The target was nitrogenase-stabilizing/protective protein NifW 2, from Cyanobacteriota.

Target sequence: MTWDIEQFNKLVSAEEYFEFFQLPYDPRVVQVSRLHILKQFSQSIQEIDANNSQASQAEKLDLYCTALKQAYEVFLSSTPLEQKLFKVFKQKPKNIVMLTEIATS

Starting minibinder sequence: SLEEILEKIFELIEKGENAEKGFEKFFNKLMELFKKGKSKKYIYDQIRYVKNQLKYRAEELGSEDFEEYLDYFIFQAGKFEKAIKSQ

All structures and binding effects described here were computed, not measured.

## Candidate 1: A83->I

The binder's A83, on helix 4, only grazed target N9. With A83->I, predicted binding appeared greatly enhanced, and this candidate became the best design so far. Isoleucine packed against target N9 and K10, while binder K79 gained a hydrogen bond to the backbone of target N9. The larger nonpolar side chain probably filled space that alanine left open.

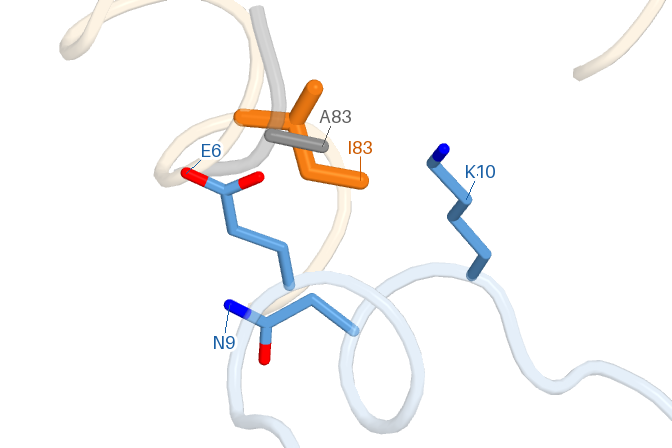
A83->I beside target E6, N9 and K10, with the old side chain in gray, the new one in orange and target residues in blue. Here and below, any dashes link polar atoms that lie close in one sampled model; only those that persist from model to model count as bonds in the text.

## Candidate 2: K41->E

K41->E reversed a charge on binder helix 3, where the lysine had no lasting contact with the target. The edit left the predicted interaction about the same and was not kept. Glutamate found no steady partner either, so charge probably mattered little here.

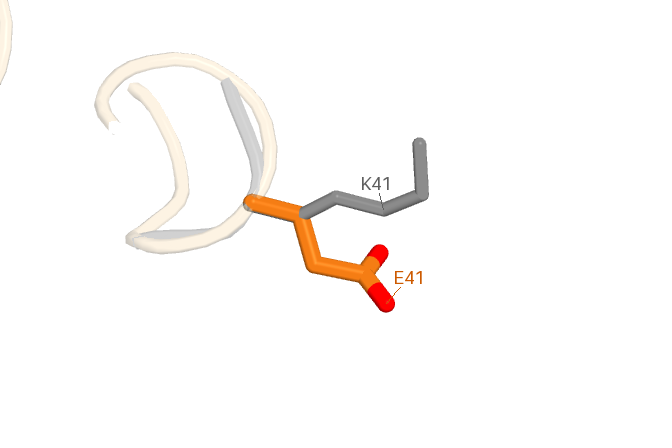
K41->E, with the old binder overlaid on the new pose and no target residue near enough to draw.

## Candidate 3: Y69->L

Y69, on binder helix 4, rested against target L35. Y69->L made the binder far inferior to the best design so far in predicted binding. No reliable bound arrangement emerged, suggesting that a hydrophobic side chain alone could not stand in for tyrosine.

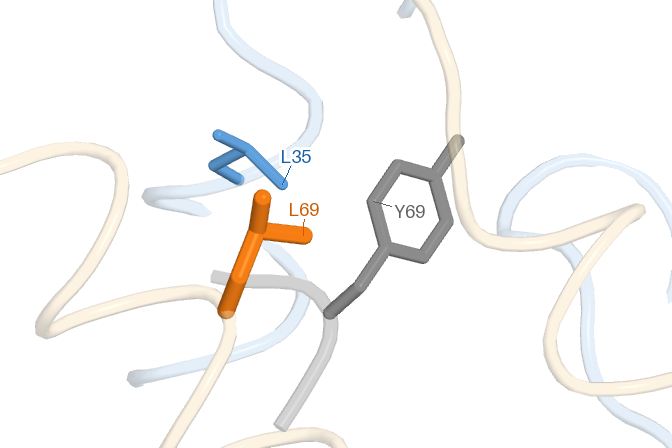
Y69->L beside target L35.

## Candidate 4: D71->W

The binder's D71, on helix 4, packed against target K39 and formed a salt bridge with it. In the presence of D71->W, modelled binding appeared sharply diminished. The binder could not be placed with confidence, plausibly because tryptophan removed the charge pairing and added considerable bulk.

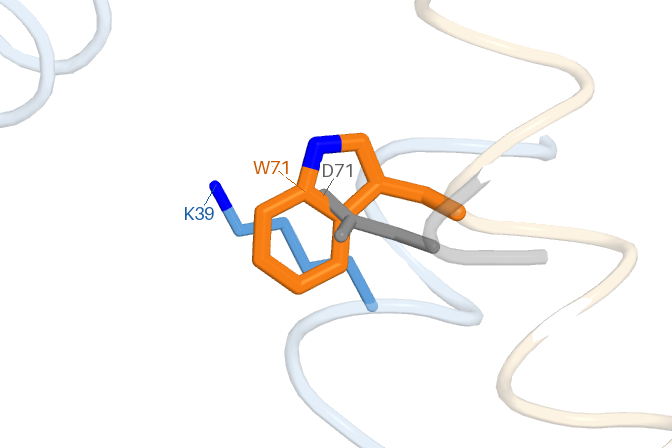
D71->W beside target K39.

## Candidate 5: Y72->V

Y72, on binder helix 4, hydrogen-bonded to the backbone of target V12 and lay against target L35 and L38. Y72->V greatly weakened the predicted interaction. Of those contacts, valine kept only L38. It had no hydroxyl for the hydrogen bond and was probably too short to span the patch that the ring had covered.

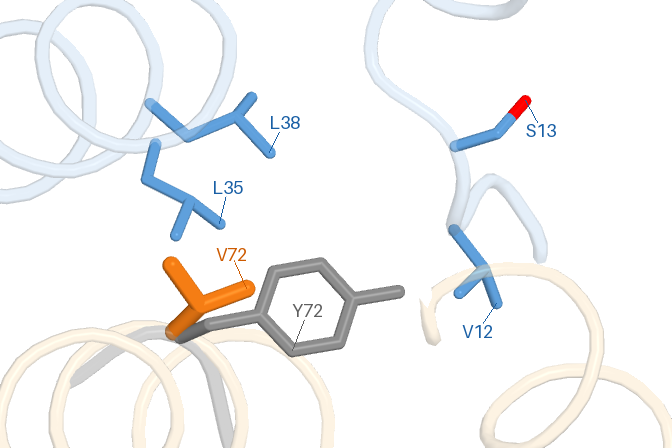
Y72->V among target V12, S13, L35 and L38.

## Candidate 6: Q76->M

From helix 4, binder Q76 made hydrogen bonds to the target's Y17 and L11 backbone. In computed binding, Q76->M left the candidate far behind the best design so far. Methionine packed against target V12 and Y17, but nonpolar contact apparently could not repay the loss of the amide's hydrogen bonds.

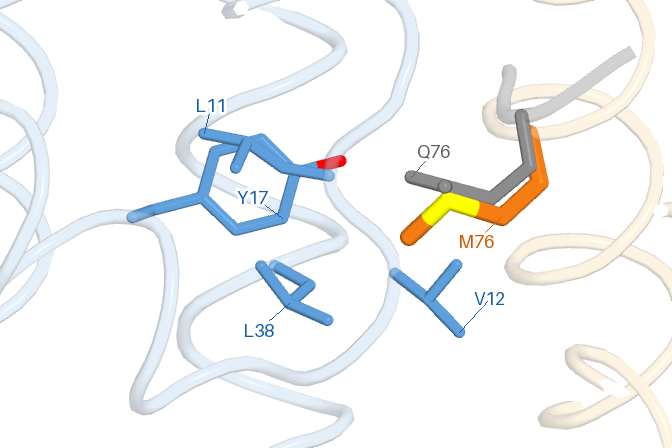
Q76->M among target L11, V12, Y17 and L38.

## Candidate 7: D71->V

D71->V put a small nonpolar residue in place of the binder aspartate paired with target K39. Predicted binding was greatly diminished, and no dependable pose was found. Since small valine and large tryptophan both fared badly, the lost salt bridge was a likelier cause than size.

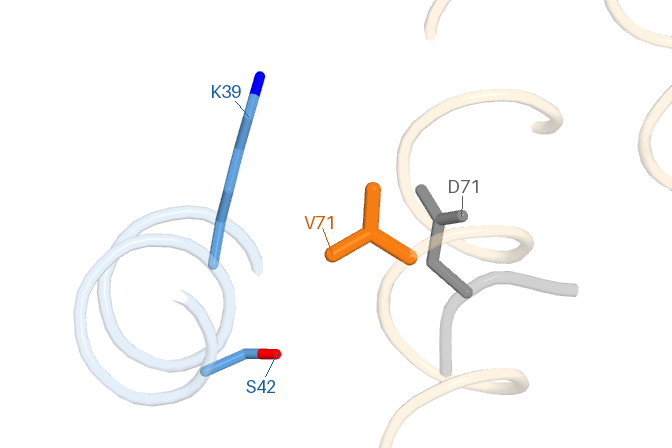
D71->V beside target K39 and S42.

## Candidate 8: E20->K

E20, on binder helix 2, packed against target S13 and R34, formed a salt bridge with that arginine and hydrogen-bonded to the backbone of target A14. It also lay near the like-charged target E15. E20->K weakened the modelled interaction. The binder took a different pose, with lysine only brushing target K10 and V12. Pairing with R34 seemingly mattered more than relieving repulsion from E15.

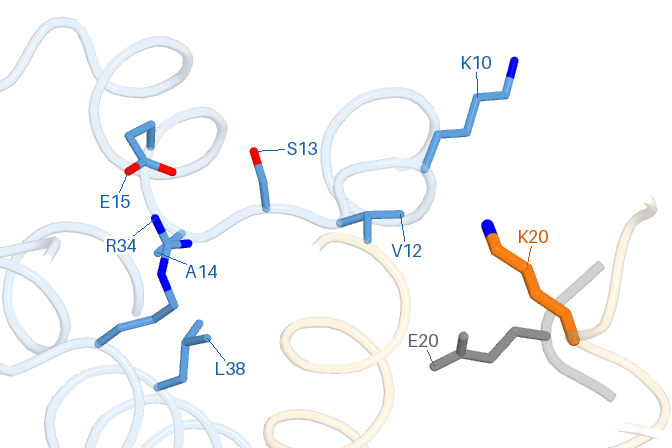
E20->K with target K10, V12, S13, A14, E15, R34 and L38.

## Candidate 9: E20->R

E20->R replaced the same binder glutamate, the partner of target R34, with arginine. The candidate was predicted to bind less well than the best design so far. The pose again differed, and arginine made only glancing contact with target N9, K10 and V12. Either positive side chain was probably unwelcome opposite R34.

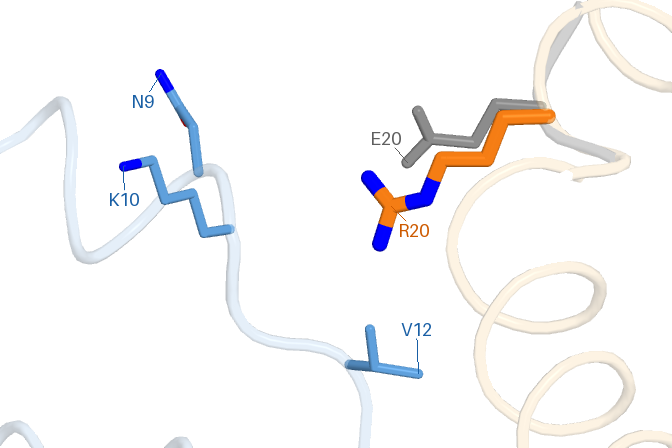
E20->R near target N9, K10 and V12, with the old binder overlaid on the new pose.

## Candidate 10: K79->G

The binder's K79, on helix 4, lay against target F8, N9 and Y17 and hydrogen-bonded to the target's Y17 and its N9 and L11 backbone. With K79->G, computed binding fell steeply. The model gave no trustworthy placement. Glycine removed the side chain behind these contacts and may also have loosened the helix.

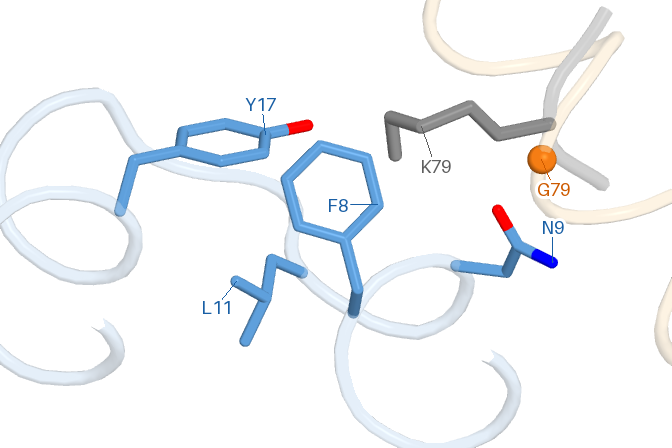
K79->G among target F8, N9, L11 and Y17.

## Candidate 11: I83->H

I83->H changed the binder isoleucine that packed against target N9 and K10. The edit greatly weakened the predicted interaction. Histidine kept only the K10 contact, and binder K79 lost its hydrogen bond to the target's N9 backbone. A flat, polar ring probably fitted this surface less well than a branched hydrocarbon.

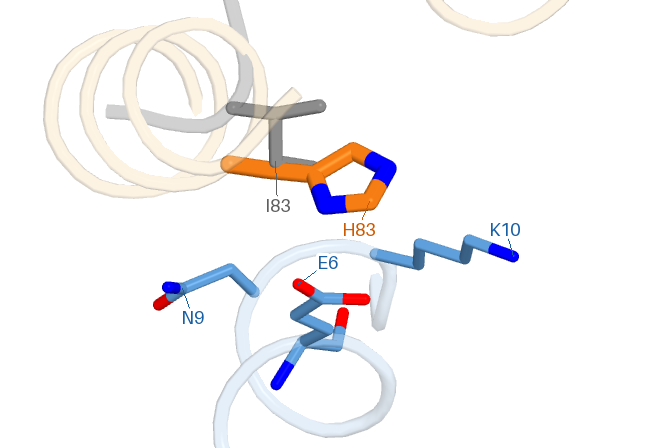
I83->H beside target E6, N9 and K10.

## Candidate 12: Y69->F

Y69->F removed just the hydroxyl from the binder tyrosine resting on target L35. In predicted binding, the candidate was far inferior to the best design so far, and its pose was uncertain. Both phenylalanine and leucine lacked the hydroxyl, hinting that it mattered, though the contacts did not show why.

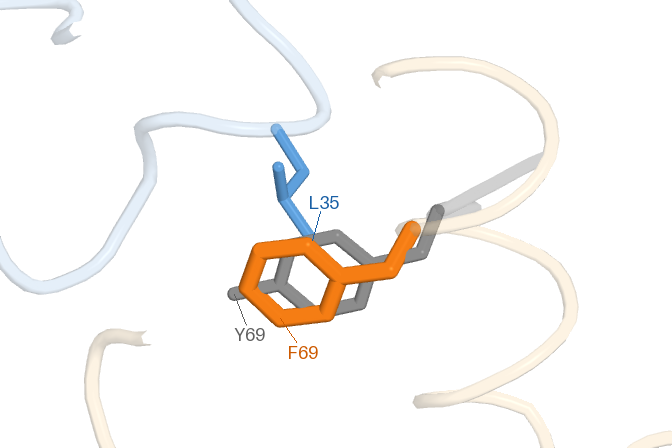
Y69->F beside target L35.

## Candidate 13: E24->K

E24, on binder helix 2, packed against target V12 and sat near the like-charged target E16. In the presence of E24->K, predicted binding appeared enhanced, and the edit joined A83->I in the best design so far. Lysine kept the V12 contact and formed a salt bridge with E16. Turning repulsion into attraction probably outweighed the packing lost by binder E68 and D71.

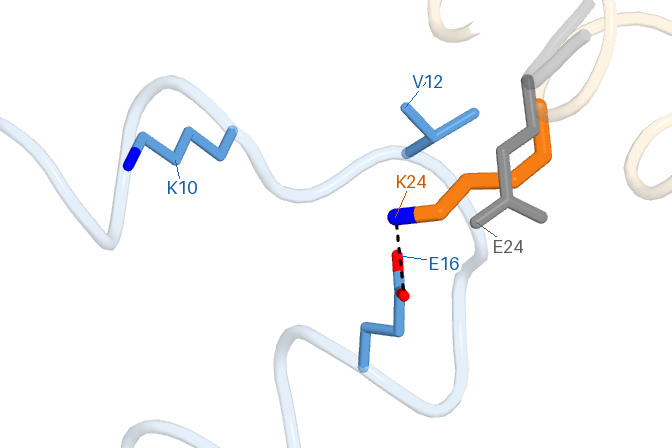
E24->K beside target K10, V12 and E16.

## Candidate 14: F75->I

The binder's F75, on helix 4, nestled among target Y17, F41, S42 and I45. F75->I severely weakened the computed interaction. No convincing complex was obtained. Although hydrophobic, isoleucine probably lacked the reach and broad aromatic face needed to fill this largely nonpolar site.

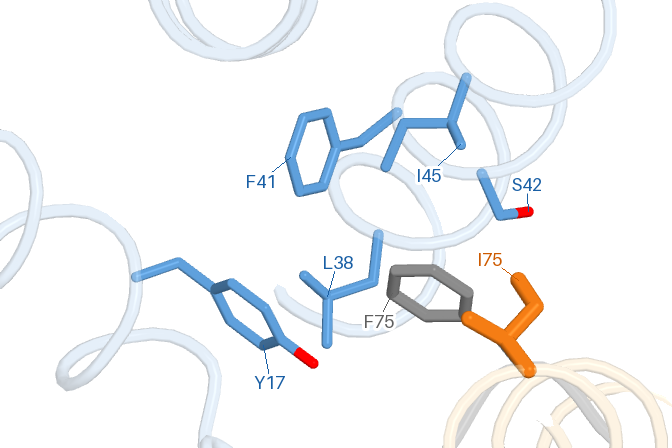
F75->I among target Y17, L38, F41, S42 and I45, with the variant overlaid on the earlier design's pose.

## Candidate 15: D65->I

D65, on binder helix 4, had paired with target K87 in the starting design but had no steady contact in the best design so far. D65->I made the binder superior in predicted binding and was carried forward. Isoleucine only skimmed target L35, while binder D71 regained its packing against target K39. A nonpolar neighbour may have suited L35, but so light a contact did not fully explain the gain.

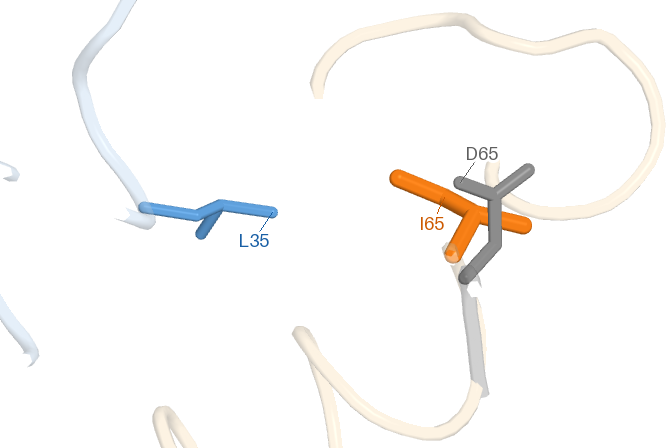
D65->I beside target L35.

## Candidate 16: I83->T

I83->T placed threonine where the binder's isoleucine met target N9 and K10. Modelled binding appeared diminished. Threonine scarcely reached N9 and no longer packed on K10. Taken with alanine and histidine, it suggested that this position needed both size and nonpolar character.

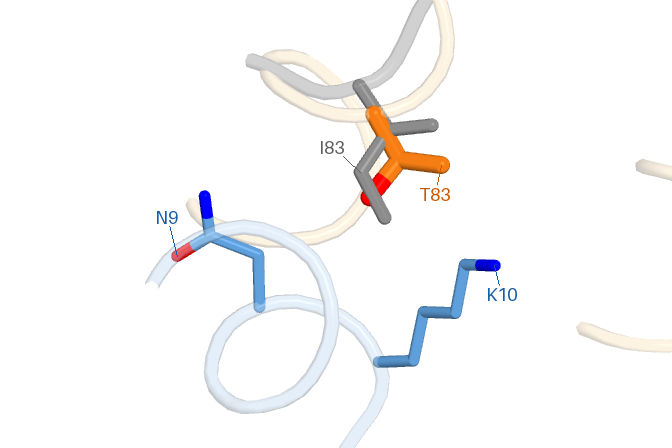
I83->T beside target N9 and K10.

## Candidate 17: K79->I

Binder K79 still packed against target F8, N9 and Y17, with hydrogen bonds to the target's Y17 and L11 backbone. K79->I greatly weakened the predicted interaction. The pose shifted, isoleucine packed only on N9, and binder K24, Q76 and I83 lost contacts too. Like glycine, isoleucine lacked the long chain and terminal amino group that probably anchored this region.

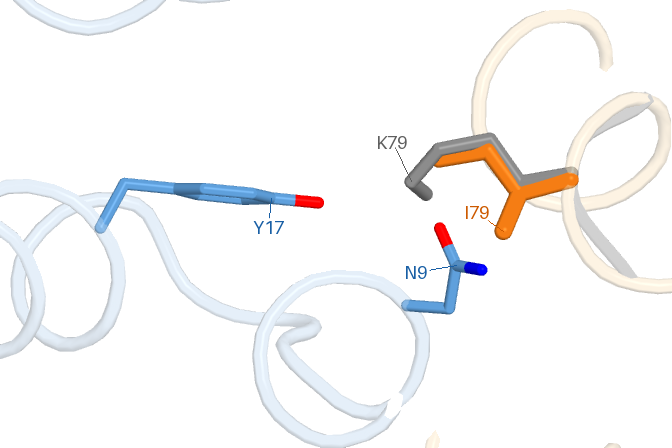
K79->I beside target N9 and Y17, with the old binder overlaid on the new pose.

## Candidate 18: E20->R

E20->R was now made in a binder carrying K24 and I65, whose E20 still engaged target S13, A14 and R34. Computed binding fell far below that of the best design so far. This time no credible pose emerged, again consistent with repulsion from target R34.

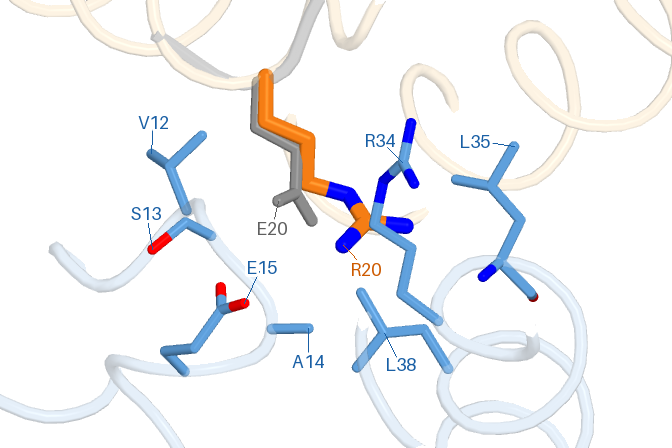
E20->R with target V12, S13, A14, E15, R34, L35 and L38, the variant overlaid on the earlier design's pose.

## Candidate 19: Q76->P

Binder Q76 now packed against target V12 and hydrogen-bonded to target Y17. With Q76->P, predicted binding appeared greatly diminished. Proline kept the V12 contact but, like methionine, lost the bond to Y17. That loss was the likely shared cause, and proline may also have distorted helix 4.

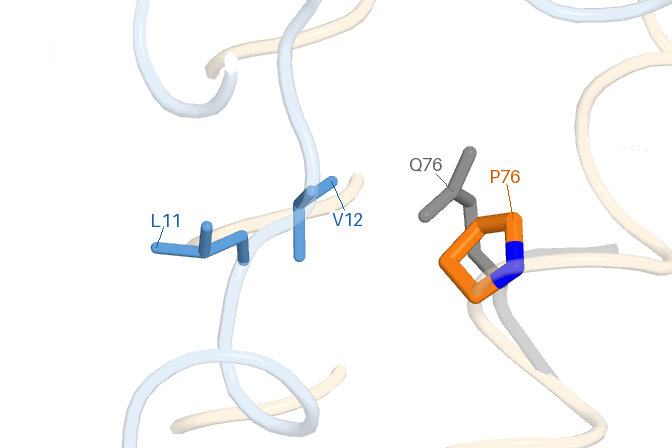
Q76->P beside target L11 and V12, with the old binder overlaid on the new pose.

## The best design and the target's preferences

Candidate 15, combining A83->I, E24->K and D65->I, was the best overall. It was predicted to bind far better than the starting design, with a confidently modelled interface.

Final sequence: SLEEILEKIFELIEKGENAEKGFKKFFNKLMELFKKGKSKKYIYDQIRYVKNQLKYRAEELGSEIFEEYLDYFIFQAGKFEKIIKSQ

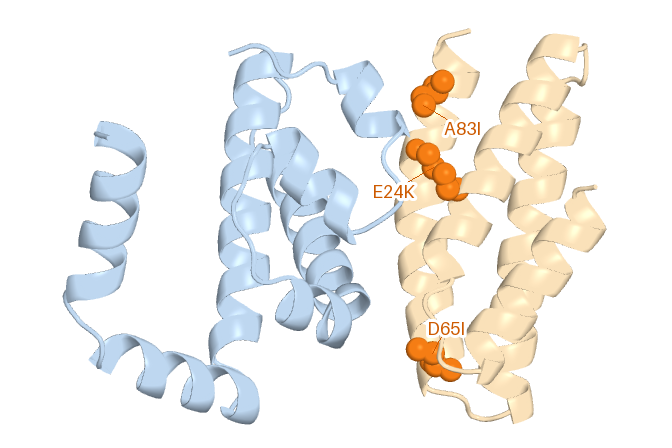
The whole final complex, with the target in pale blue, the binder in pale orange and side chains that differ from the start as orange spheres.

The predictions favored an interface carried mainly by binder helix 4, with tyrosines at 69 and 72 over the target's L35 and L38 patch, and phenylalanine at 75 among target Y17, F41, S42 and I45. Alongside these rings, they favored binder D71 opposite target K39, and binder Q76 and K79 as hydrogen-bond partners for target Y17. Isoleucine was preferred at both ends of this stretch, at 83 against target N9 and K10 and, for less clear reasons, at 65.

On helix 2, they favored charges matched to local partners: negative at binder position 20 for target R34, and positive at 24 for target E16. They argued against a positive charge at 20, trimming the aromatic side chains even by a hydroxyl, small or polar residues at 83, and trading the polar contacts at 71, 76 and 79 for nonpolar or helix-breaking residues.